# Nanobody swaps against an HTH MarR-type domain-containing protein

Target, an HTH MarR-type domain-containing protein: MVRPNFEPFIALADKAARALRDDMIASGHRAGFPELALSHSAVFSTLGPEGARAADMAARVGITRQSMGEVVRDLVRLGIVEMVEDPSDRRAKLVRYTGYGEKVAQAGFDHIIALEKELAAECGAADLETARKVLGRVREMLTPDPA

Starting nanobody: DVQLVESGGGLVQAGGSLRVSCAASGRTSFTQAMGWFRQAPGKEREFVAAIIWIGRSTYYADSVKGRFTISRDSAKNTVYLQMNSLKPEDTAVYYCAAIEGYVLLSDHLENQVDYWGQGTQVTVSS

Here is the predicted structure of the unmutated complex.
């Protein structure tokens, strides 16, 4: 039996999340996308096929609009996303994947599947499922009721 | 918020086919996957099939593999479940589900679901 970890749950969760994000970026580099950076995960974790406003993505991941704007501009430069007119409001722009960007995102989803198998093998499927349950309960307890 | 509306349920004889649809509306910008679950009376809700929005990767419960096909129409934000070779055991309320953020497609997707539809009844008579 290993000794209990004395770190507060918040510190453990933050460190685990950071390690997972770093691993995602490293996998992208191995898959042939060497220009990916950790900051780009703010878009890959939120953006769907319809596109999203940068401000909405910023709010969802908890960073400033300025920071998200910088991430989006970098991804536009890399040819991963593009800005298109929002059909519901012609004065607004949506961030949307390019065809190349969809390939990058697909590589990320493929890695998630592979990592889940590795985690189940390393930690045991039952323990991994318990960890998911605990994290879900934490979210439910601490998230204000949705509007 | 995302609203999910199922349609296409009904009564069908064993061996028959049926297609159910789920239309998503509202703030769907963050949807990463959609899928189907089902619940028979007195049983727990179970995973049926799911599709990831990017790349169109699909996953099926073992009980429906080879008989059911999930697909999507990205222009309409609609997911379909084509159900062939239906059995009385497929009788259930079929629920559409939407997932935002990172997603793991597996038999245990239920805890990842952010939005549920109201359900559509599928009844397979012998």
């Amino acid at each position: 039996m290993v000794r209990p970890n004395f770190e507060p749950f918040i510190a453990l969760a933050d460190k685990a999340a950071r390690a997972l994000r770093d691993d995602m970026i490293a996998s992208g580099h191995r898959a042939g996308f060497p220009e990916l950076a950790l900051s780009h995960s703010a878009v890959f974790s939120t953006l769907g096929p319809e596109g999203a406003r940068a401000a909405d993505m910023a709010a969802r991941v908890g960073i400033t609009r300025q920071s998200m704007g910088e991430v989006v501009r970098d991804l536009v430069r890399l040819g991963i996303v593009e800005m298109v007119e929002d059909p519901s409001d012609r004065r607004a722009k949506l961030v949307r994947y390019t065809g190349y960007g969809e390939k990058v995102a697909q590589a990320g989803f493929d890695h998630i599947i592979a990592l889940e198998k590795e985690l189940a093998a390393e930690c045991g499927a039952a323990d991994l499922e318990t960890a998911r349950k605990v994290l879900g309960r934490v979210r439910e307890m601490l998230t204000p009721d949705p509007a | 918020d995302v609203q999910l509306v199922e349609s296409g349920g009904g009564l069908v004889q064993a061996g028959g086919s049926l297609r159910v649809s789920c239309a998503a509306s509202g703030r769907t910008s963050f949807t990463q996957a959609m899928g189907w679950f089902r619940q028979a009376p007195g049983k727990e809700r179970e995973f049926v099939a799911a599709i990831i929005w990017i790349g169109r990767s699909t996953y099926y419960a073992d009980s429906v593999k080879g008989r059911f096909t999930i697909s999507r129409d990205s222009a309409k934000n609609t997911v379909y479940l084509q159900m062939n070779s239906l059995k009385p055991e497929d009788t259930a309320v079929y629920y559409c589900a939407a997932i935002e953020g990172y997603v793991l497609l597996s038999d245990h997707l239920e805890n990842q679901v952010d939005y549920w539809g109201q359900g559509t009844q599928v009844t397979v008579s012998s």

The target site includes a loop from Leu47 to Ala52, hydrophobic helix residues such as Met57, Phe109 and Ile112, and charged ones such as Asp56, Arg60 and Glu116.

Every structure and binding effect here is computed, not measured. Numbering is sequential along each chain, and residues are the nanobody's unless marked as the target's. Each round starts from the working design, the best so far.

## Round 1: glutamate 100 to aspartate, tyrosine 102 to glycine

What does shortening two CDR3 side chains do?

Result: It is predicted to impair binding. Neither the start nor the variant docks reliably, so contacts cannot say why.

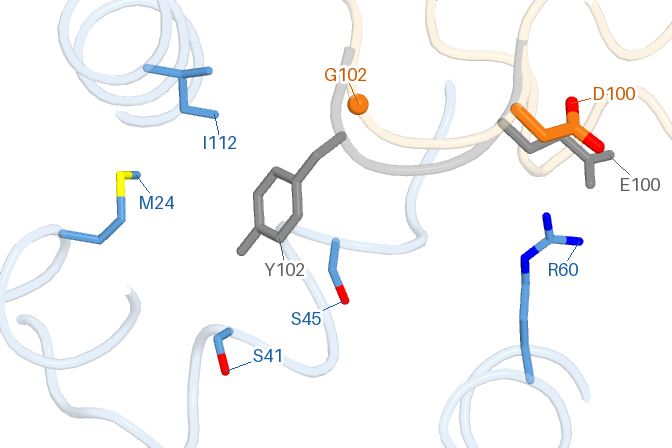
Asp100 and Gly102 with target Ser45, Arg60 and Ile112 (old side chains gray, new orange, target blue). Dashes in these pictures mark polar contacts in a single prediction; the description keeps to bonds found in a majority of the models.

## Round 2: tyrosine 102 to leucine

Can an aliphatic side chain replace this CDR3 ring?

Result: The variant underperforms in silico, and its placement on the target remains uncertain.

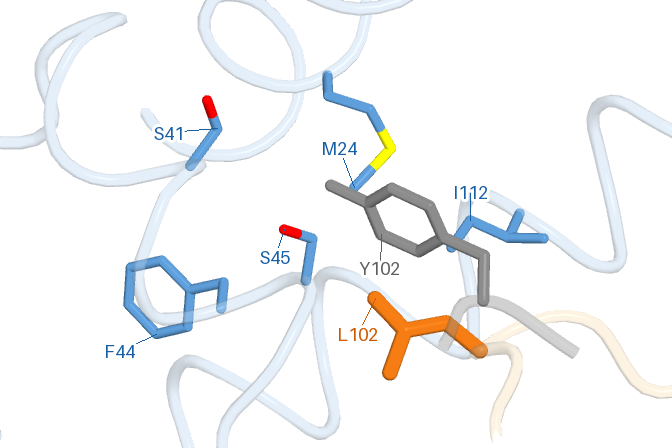
Leu102 with target Phe44, Ser45 and Ile112.

## Round 3: phenylalanine 30 to asparagine

Does a small amide suit this CDR1 position?

Result: The calculation disfavors it, with no dependable pose to interpret.

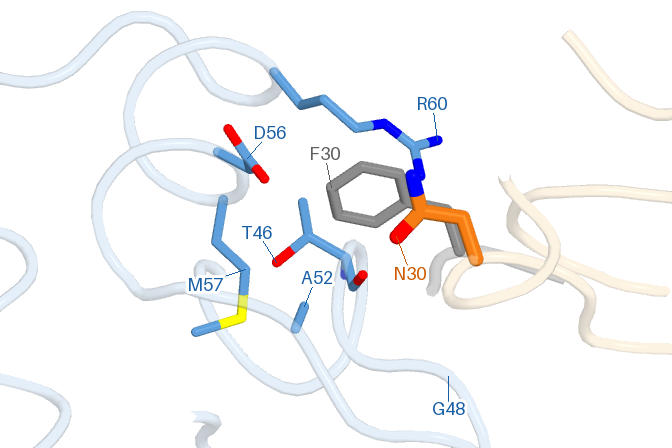
Asn30 with target Thr46, Met57 and Arg60.

## Round 4: threonine 31 to valine, isoleucine 52 to valine

What if CDR1 loses a hydroxyl and CDR2 a carbon?

Result: Affinity is expected to fall. No clear binding mode emerges.

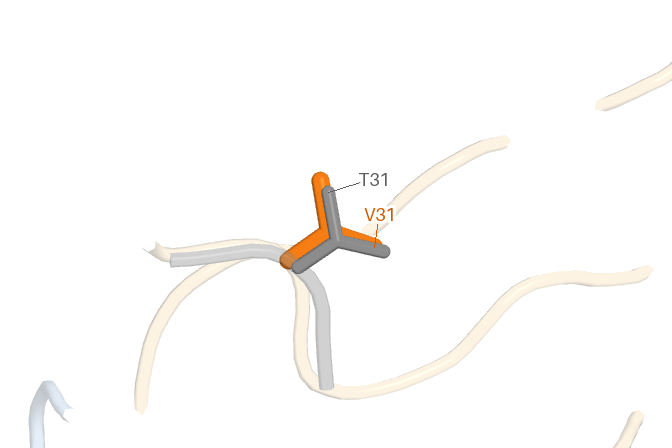
Val31, with no target residue close enough to draw.

## Round 5: isoleucine 52 to glutamate, tryptophan 53 to proline

Can CDR2 trade hydrophobic bulk for charge and rigidity?

Result: The pair is inferior by the score, and docking stays unresolved.

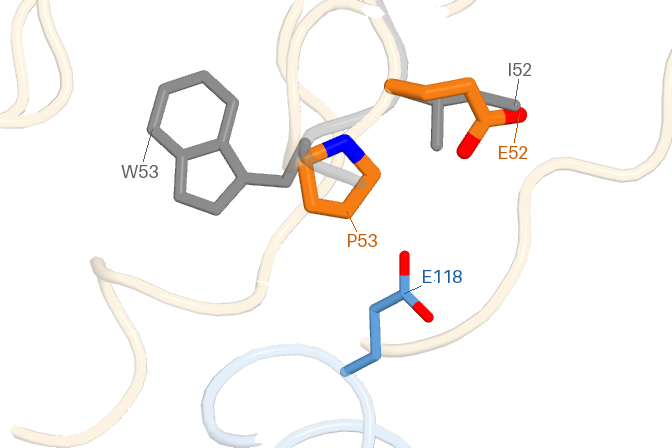
Glu52 and Pro53 with target Glu118, the old binder overlaid on the new pose.

## Round 6: threonine 28 to valine, serine 29 to aspartate, isoleucine 54 to threonine

What comes of redistributing polarity across CDR1 and CDR2?

Result: Predicted binding weakens, again without trustworthy contacts. The start remains the working design.

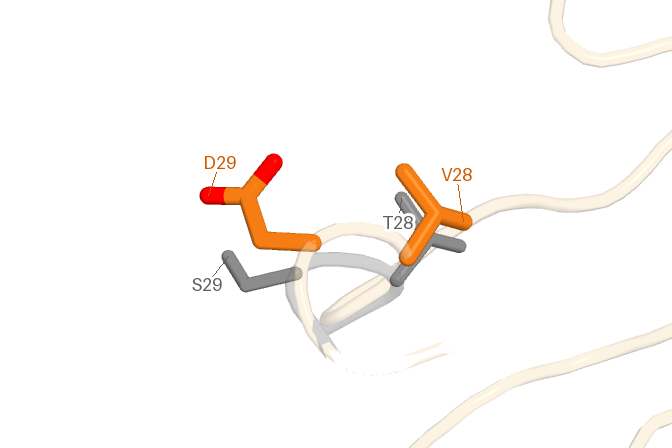
Val28 and Asp29, the old binder overlaid on the new pose, with no target residue nearby.

## Round 7: tryptophan 53 to phenylalanine, tyrosine 102 to leucine, leucine 104 to serine

How do smaller side chains in CDR2 and CDR3 fare?

Result: They are predicted to improve binding, and all three enter the working design. A credible pose appears: Phe53 rests on target Pro49, Leu102 meets target Ile112, and Ser104 hydrogen-bonds to target Glu116. Leu102 alone was disfavored, so the gain apparently needs one or both companions.

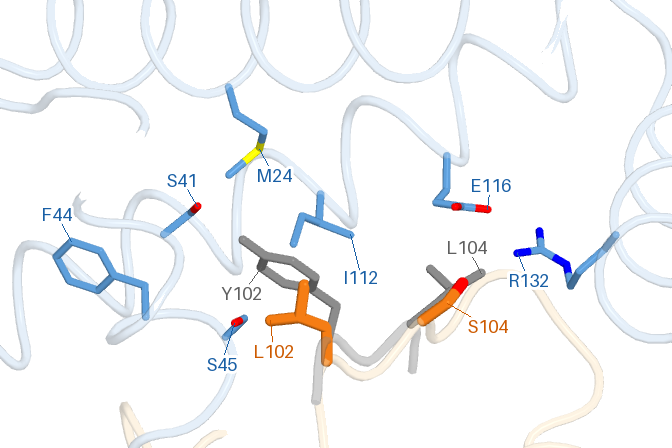
Leu102 and Ser104 with target Ser45, Ile112 and Glu116.

## Round 8: isoleucine 52 to tyrosine, aspartate 107 to glutamate

What do a phenol in CDR2 and a longer acid in CDR3 bring?

Result: The calculation strongly favors the pair, and both are kept. Ile52 touched only target Phe109. Tyr52 lies against target Gln106 and Phe109 and hydrogen-bonds to the backbone of target Ala105. Elsewhere, Gln32 gains a hydrogen bond to the backbone of target Phe44, Ser57 reaches target Phe109, and Leu102 adds target Ser45.

Tyrosine, offering both ring and hydroxyl, is the likelier cause, since neither acid at 107 holds a contact. The swaps were not tested separately, however.

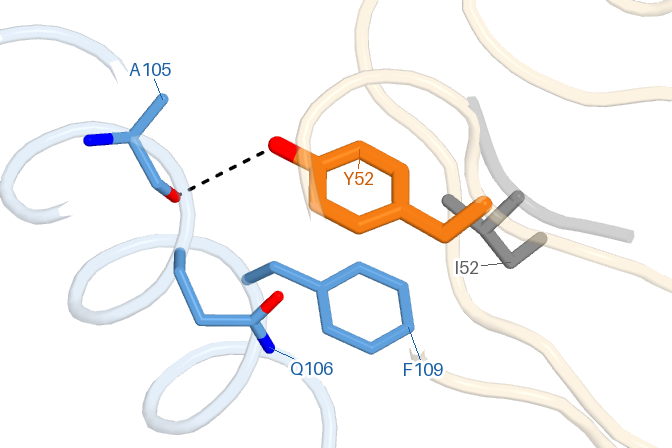
Tyr52 with target Ala105, Gln106 and Phe109.

## Round 9: tyrosine 52 to glycine, serine 104 to proline

What if CDR2 loosens while CDR3 stiffens?

Result: This is expected to reduce affinity sharply, and the pose becomes uncertain. Ser104 by now only grazes the target, so removing Tyr52's ring and hydrogen bond seems the larger loss, though proline could also distort CDR3.

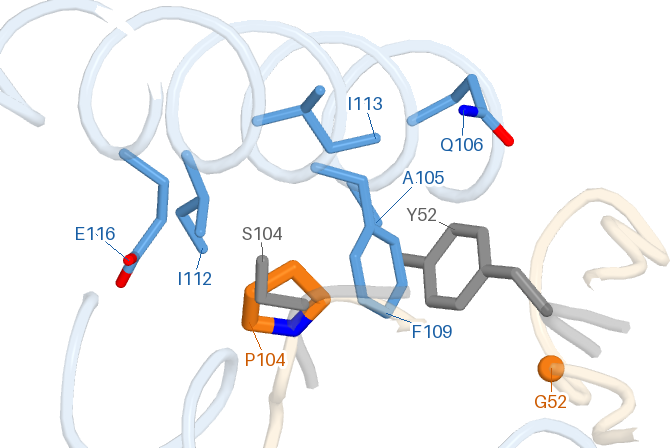
Gly52 and Pro104 with target Ala105, Phe109 and Glu116.

## Round 10: phenylalanine 30 to leucine, phenylalanine 53 to tyrosine, tyrosine 115 to phenylalanine

How do conservative swaps across all three loops compare?

Result: They are far inferior by the score. Phe30 contacts target Thr46, Asp56, Met57 and Arg60, whereas Leu30 keeps only the first and last. Glu100 also stops packing against target Arg60. Tyr53 still meets target Pro49 and position 115 remains unengaged, which points to the lost ring at 30 without proving it.

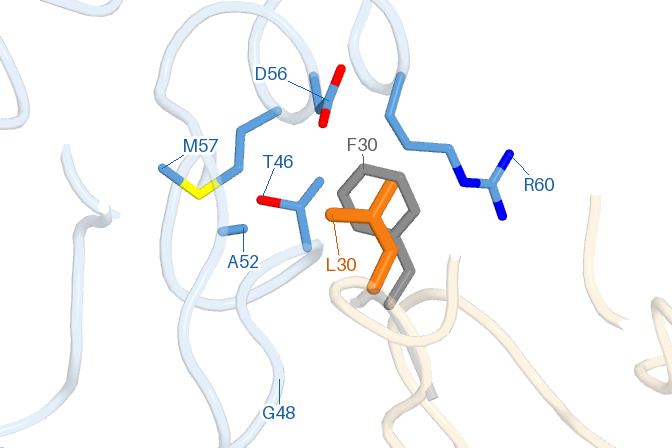
Leu30 with target Thr46, Asp56, Met57 and Arg60.

## Round 11: phenylalanine 30 to glutamate

Does an acid suit the spot beside target Arg60?

Result: Binding is predicted to suffer greatly, and no reliable pose survives. Glutamate probably cannot replace the ring's broad packing surface, and target Asp56 may repel it.

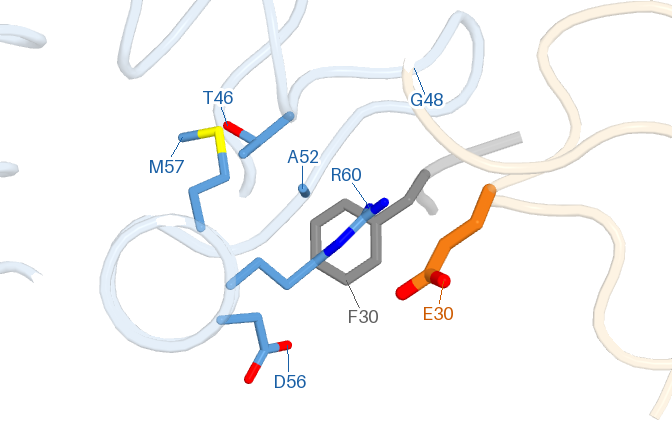
Glu30 with target Asp56, Met57 and Arg60.

## Round 12: serine 29 to arginine, phenylalanine 30 to tyrosine

What happens when CDR1 gains a positive charge and a ring hydroxyl?

Result: The variant underperforms badly in silico and no longer docks convincingly. Ser29 sat against target Ala52, hydrogen-bonded backbone to backbone with target Gly48. Arginine may crowd that close approach, or tyrosine's hydroxyl may not fit where Phe30 packed.

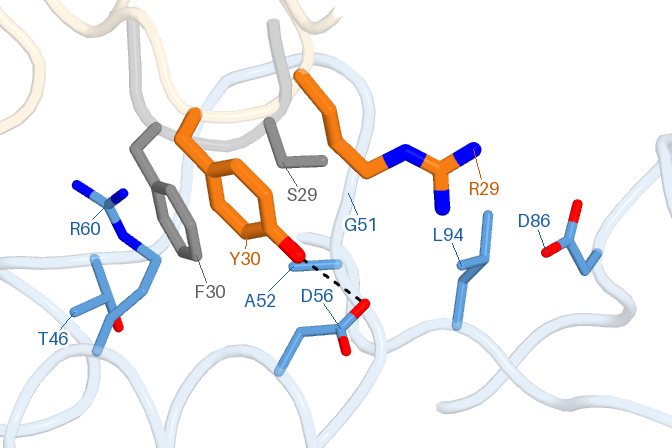
Arg29 and Tyr30 with target Thr46, Ala52, Asp56 and Arg60.

## Round 13: serine 29 to proline, glutamine 32 to glutamate, leucine 102 to phenylalanine

How does a stiffer, more acidic CDR1 combine with a bulkier CDR3?

Result: The calculation heavily disfavors it, leaving the pose unresolved. Any of the swaps could be responsible. Proline lacks the backbone NH that Ser29 may offer target Gly48. Glutamate cannot donate hydrogen bonds as Gln32 can to the backbone of target Phe44 and Leu47. Phenylalanine may overfill Leu102's space by target Ser45 and Ile112.

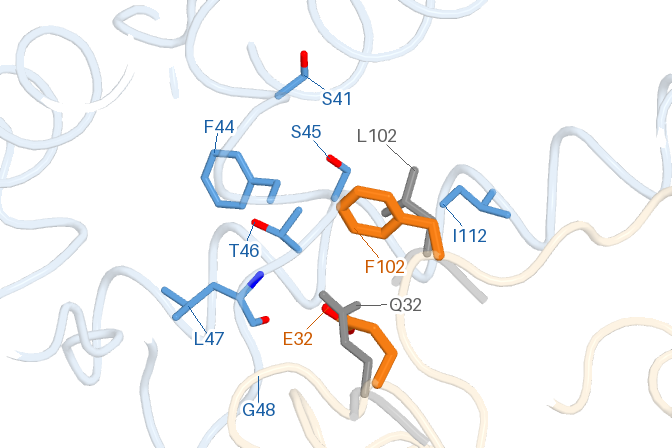
Glu32 and Phe102 overlaid on the earlier pose, with target Phe44, Leu47 and Ile112.

## Round 14: tyrosine 52 to leucine, serine 57 to isoleucine, glycine 101 to alanine

What does a more aliphatic surface do?

Result: A large drop in affinity is expected, with no settled pose. Leu52 and Ile57 lack the hydroxyls that could hydrogen-bond to target Ala105 and Gln106, a plausible cost. Ala101 also adds bulk where glycine skimmed target Ser45.

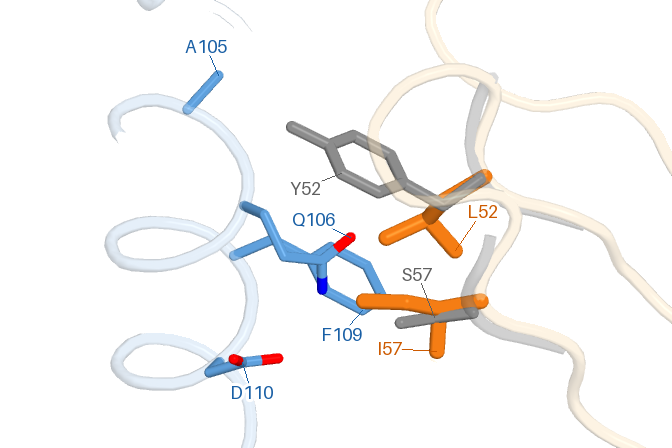
Leu52 and Ile57 overlaid on the earlier pose, with target Ala105, Gln106 and Phe109.

## Round 15: leucine 105 to valine

Does one carbon fewer matter here in CDR3?

Result: The swap is predicted to impair binding severely. Leu105 leans on target Phe109, which valine seems too short to reach. Although Phe30 picks up target Ala52, Gln32 and Tyr52 lose their hydrogen bonds to target Phe44 and Ala105, and Ile54 leaves target Glu102. Leucine may therefore help seat the whole interface.

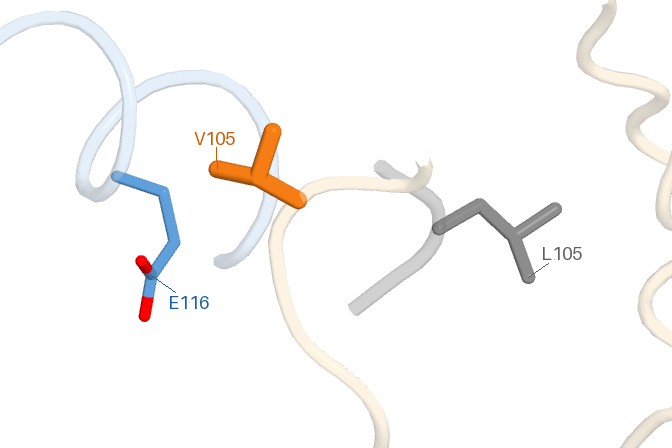
Val105 with target Glu116, the old binder overlaid on the new pose.

## Round 16: serine 57 to histidine

How does an imidazole compare with this CDR2 hydroxyl?

Result: Histidine is inferior by the score. It preserves serine's contacts with target Gln106 and Phe109, and adds packing on the former and a hydrogen bond to target Asp110. Yet Tyr52 loses its bond to target Ala105, suggesting that the larger residue disturbs a more valuable neighbor.

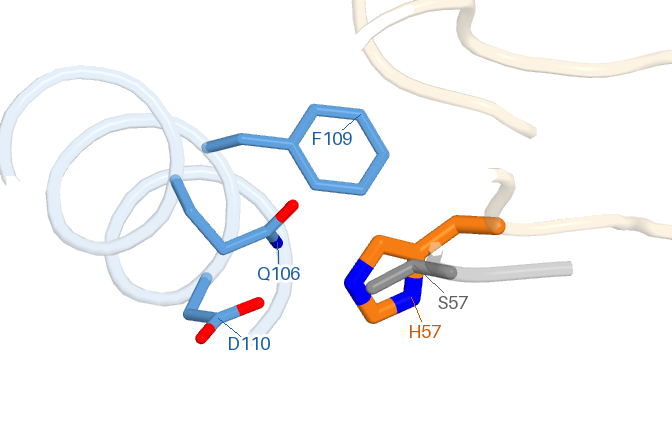
His57 with target Gln106, Phe109 and Asp110.

## Round 17: leucine 102 to alanine, tyrosine 115 to histidine

What follows from smaller residues near both ends of CDR3?

Result: The pair underperforms by a wide margin in silico. Ala102 loses target Ile112 and only brushes target Ser45, while Tyr52's bond to target Ala105 disappears. New contacts between His108 and target Glu129 do not compensate. Position 115 holds no contact either way, making leucine's lost packing the likelier cause.

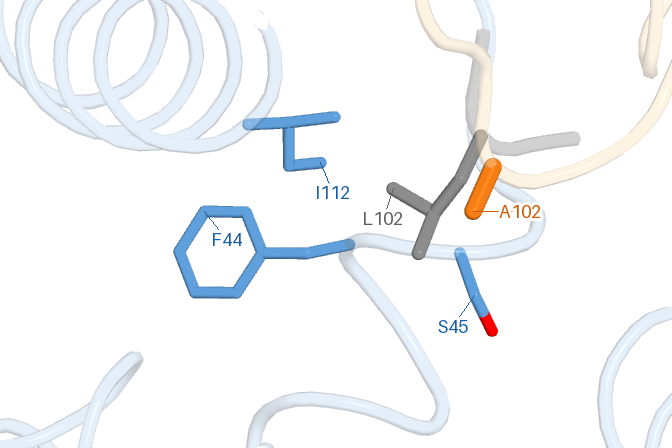
Ala102 with target Phe44, Ser45 and Ile112.

## Round 18: asparagine 111 to glycine

What does removing this CDR3 side chain do?

Result: It is expected to enhance affinity, and Gly111 is kept. Asn111 scarcely reached target Glu129 and glycine makes no lasting contact, so the contacts do not explain the gain.

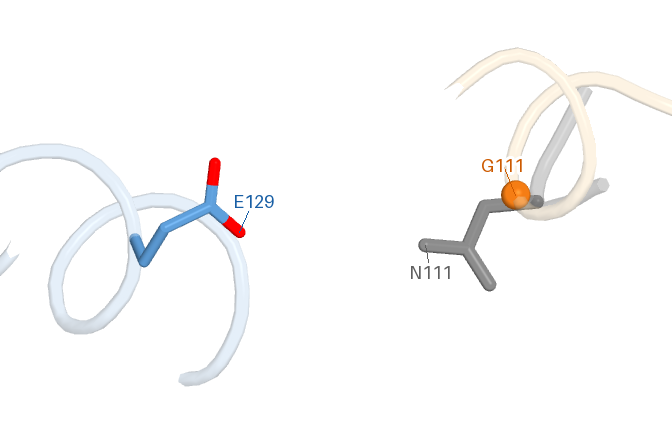
Gly111 with target Glu129.

## The final design and what the target wants

The best design combines the swaps of rounds 7, 8 and 18. It far outperforms the start in silico and has a confidently modelled interface.

Final nanobody: DVQLVESGGGLVQAGGSLRVSCAASGRTSFTQAMGWFRQAPGKEREFVAAIYFIGRSTYYADSVKGRFTISRDSAKNTVYLQMNSLKPEDTAVYYCAAIEGLVSLSEHLEGQVDYWGQGTQVTVSS

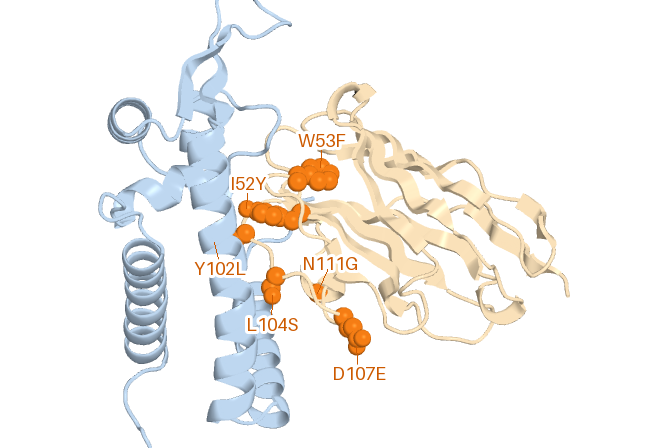
The final complex, target pale blue and binder pale orange, with changed side chains as orange spheres.

In CDR1, the predictions favor phenylalanine at 30, with a small Ser29 and an amide at Gln32 bonding to the target backbone. Salt bridges from Arg27, framework Arg72 and CDR3's Glu100 reach target Asp56, Glu50 and Arg60 respectively, though none was tested alone.

Around target Phe109, they favor a ring with a hydroxyl at 52, a small polar residue at 57 and leucine's reach at 105, alongside Val103. Hydrophobic Phe53 and Ile54 cover target Pro49, while Leu102 spans target Ser45 and Ile112.

The calculations argue against an acid at 30, shortening 105 or enlarging 57, and, from combined swaps only, against trimming 52 or 102. They favor preserving the hydrogen bonds to the target backbone over collecting new contacts elsewhere.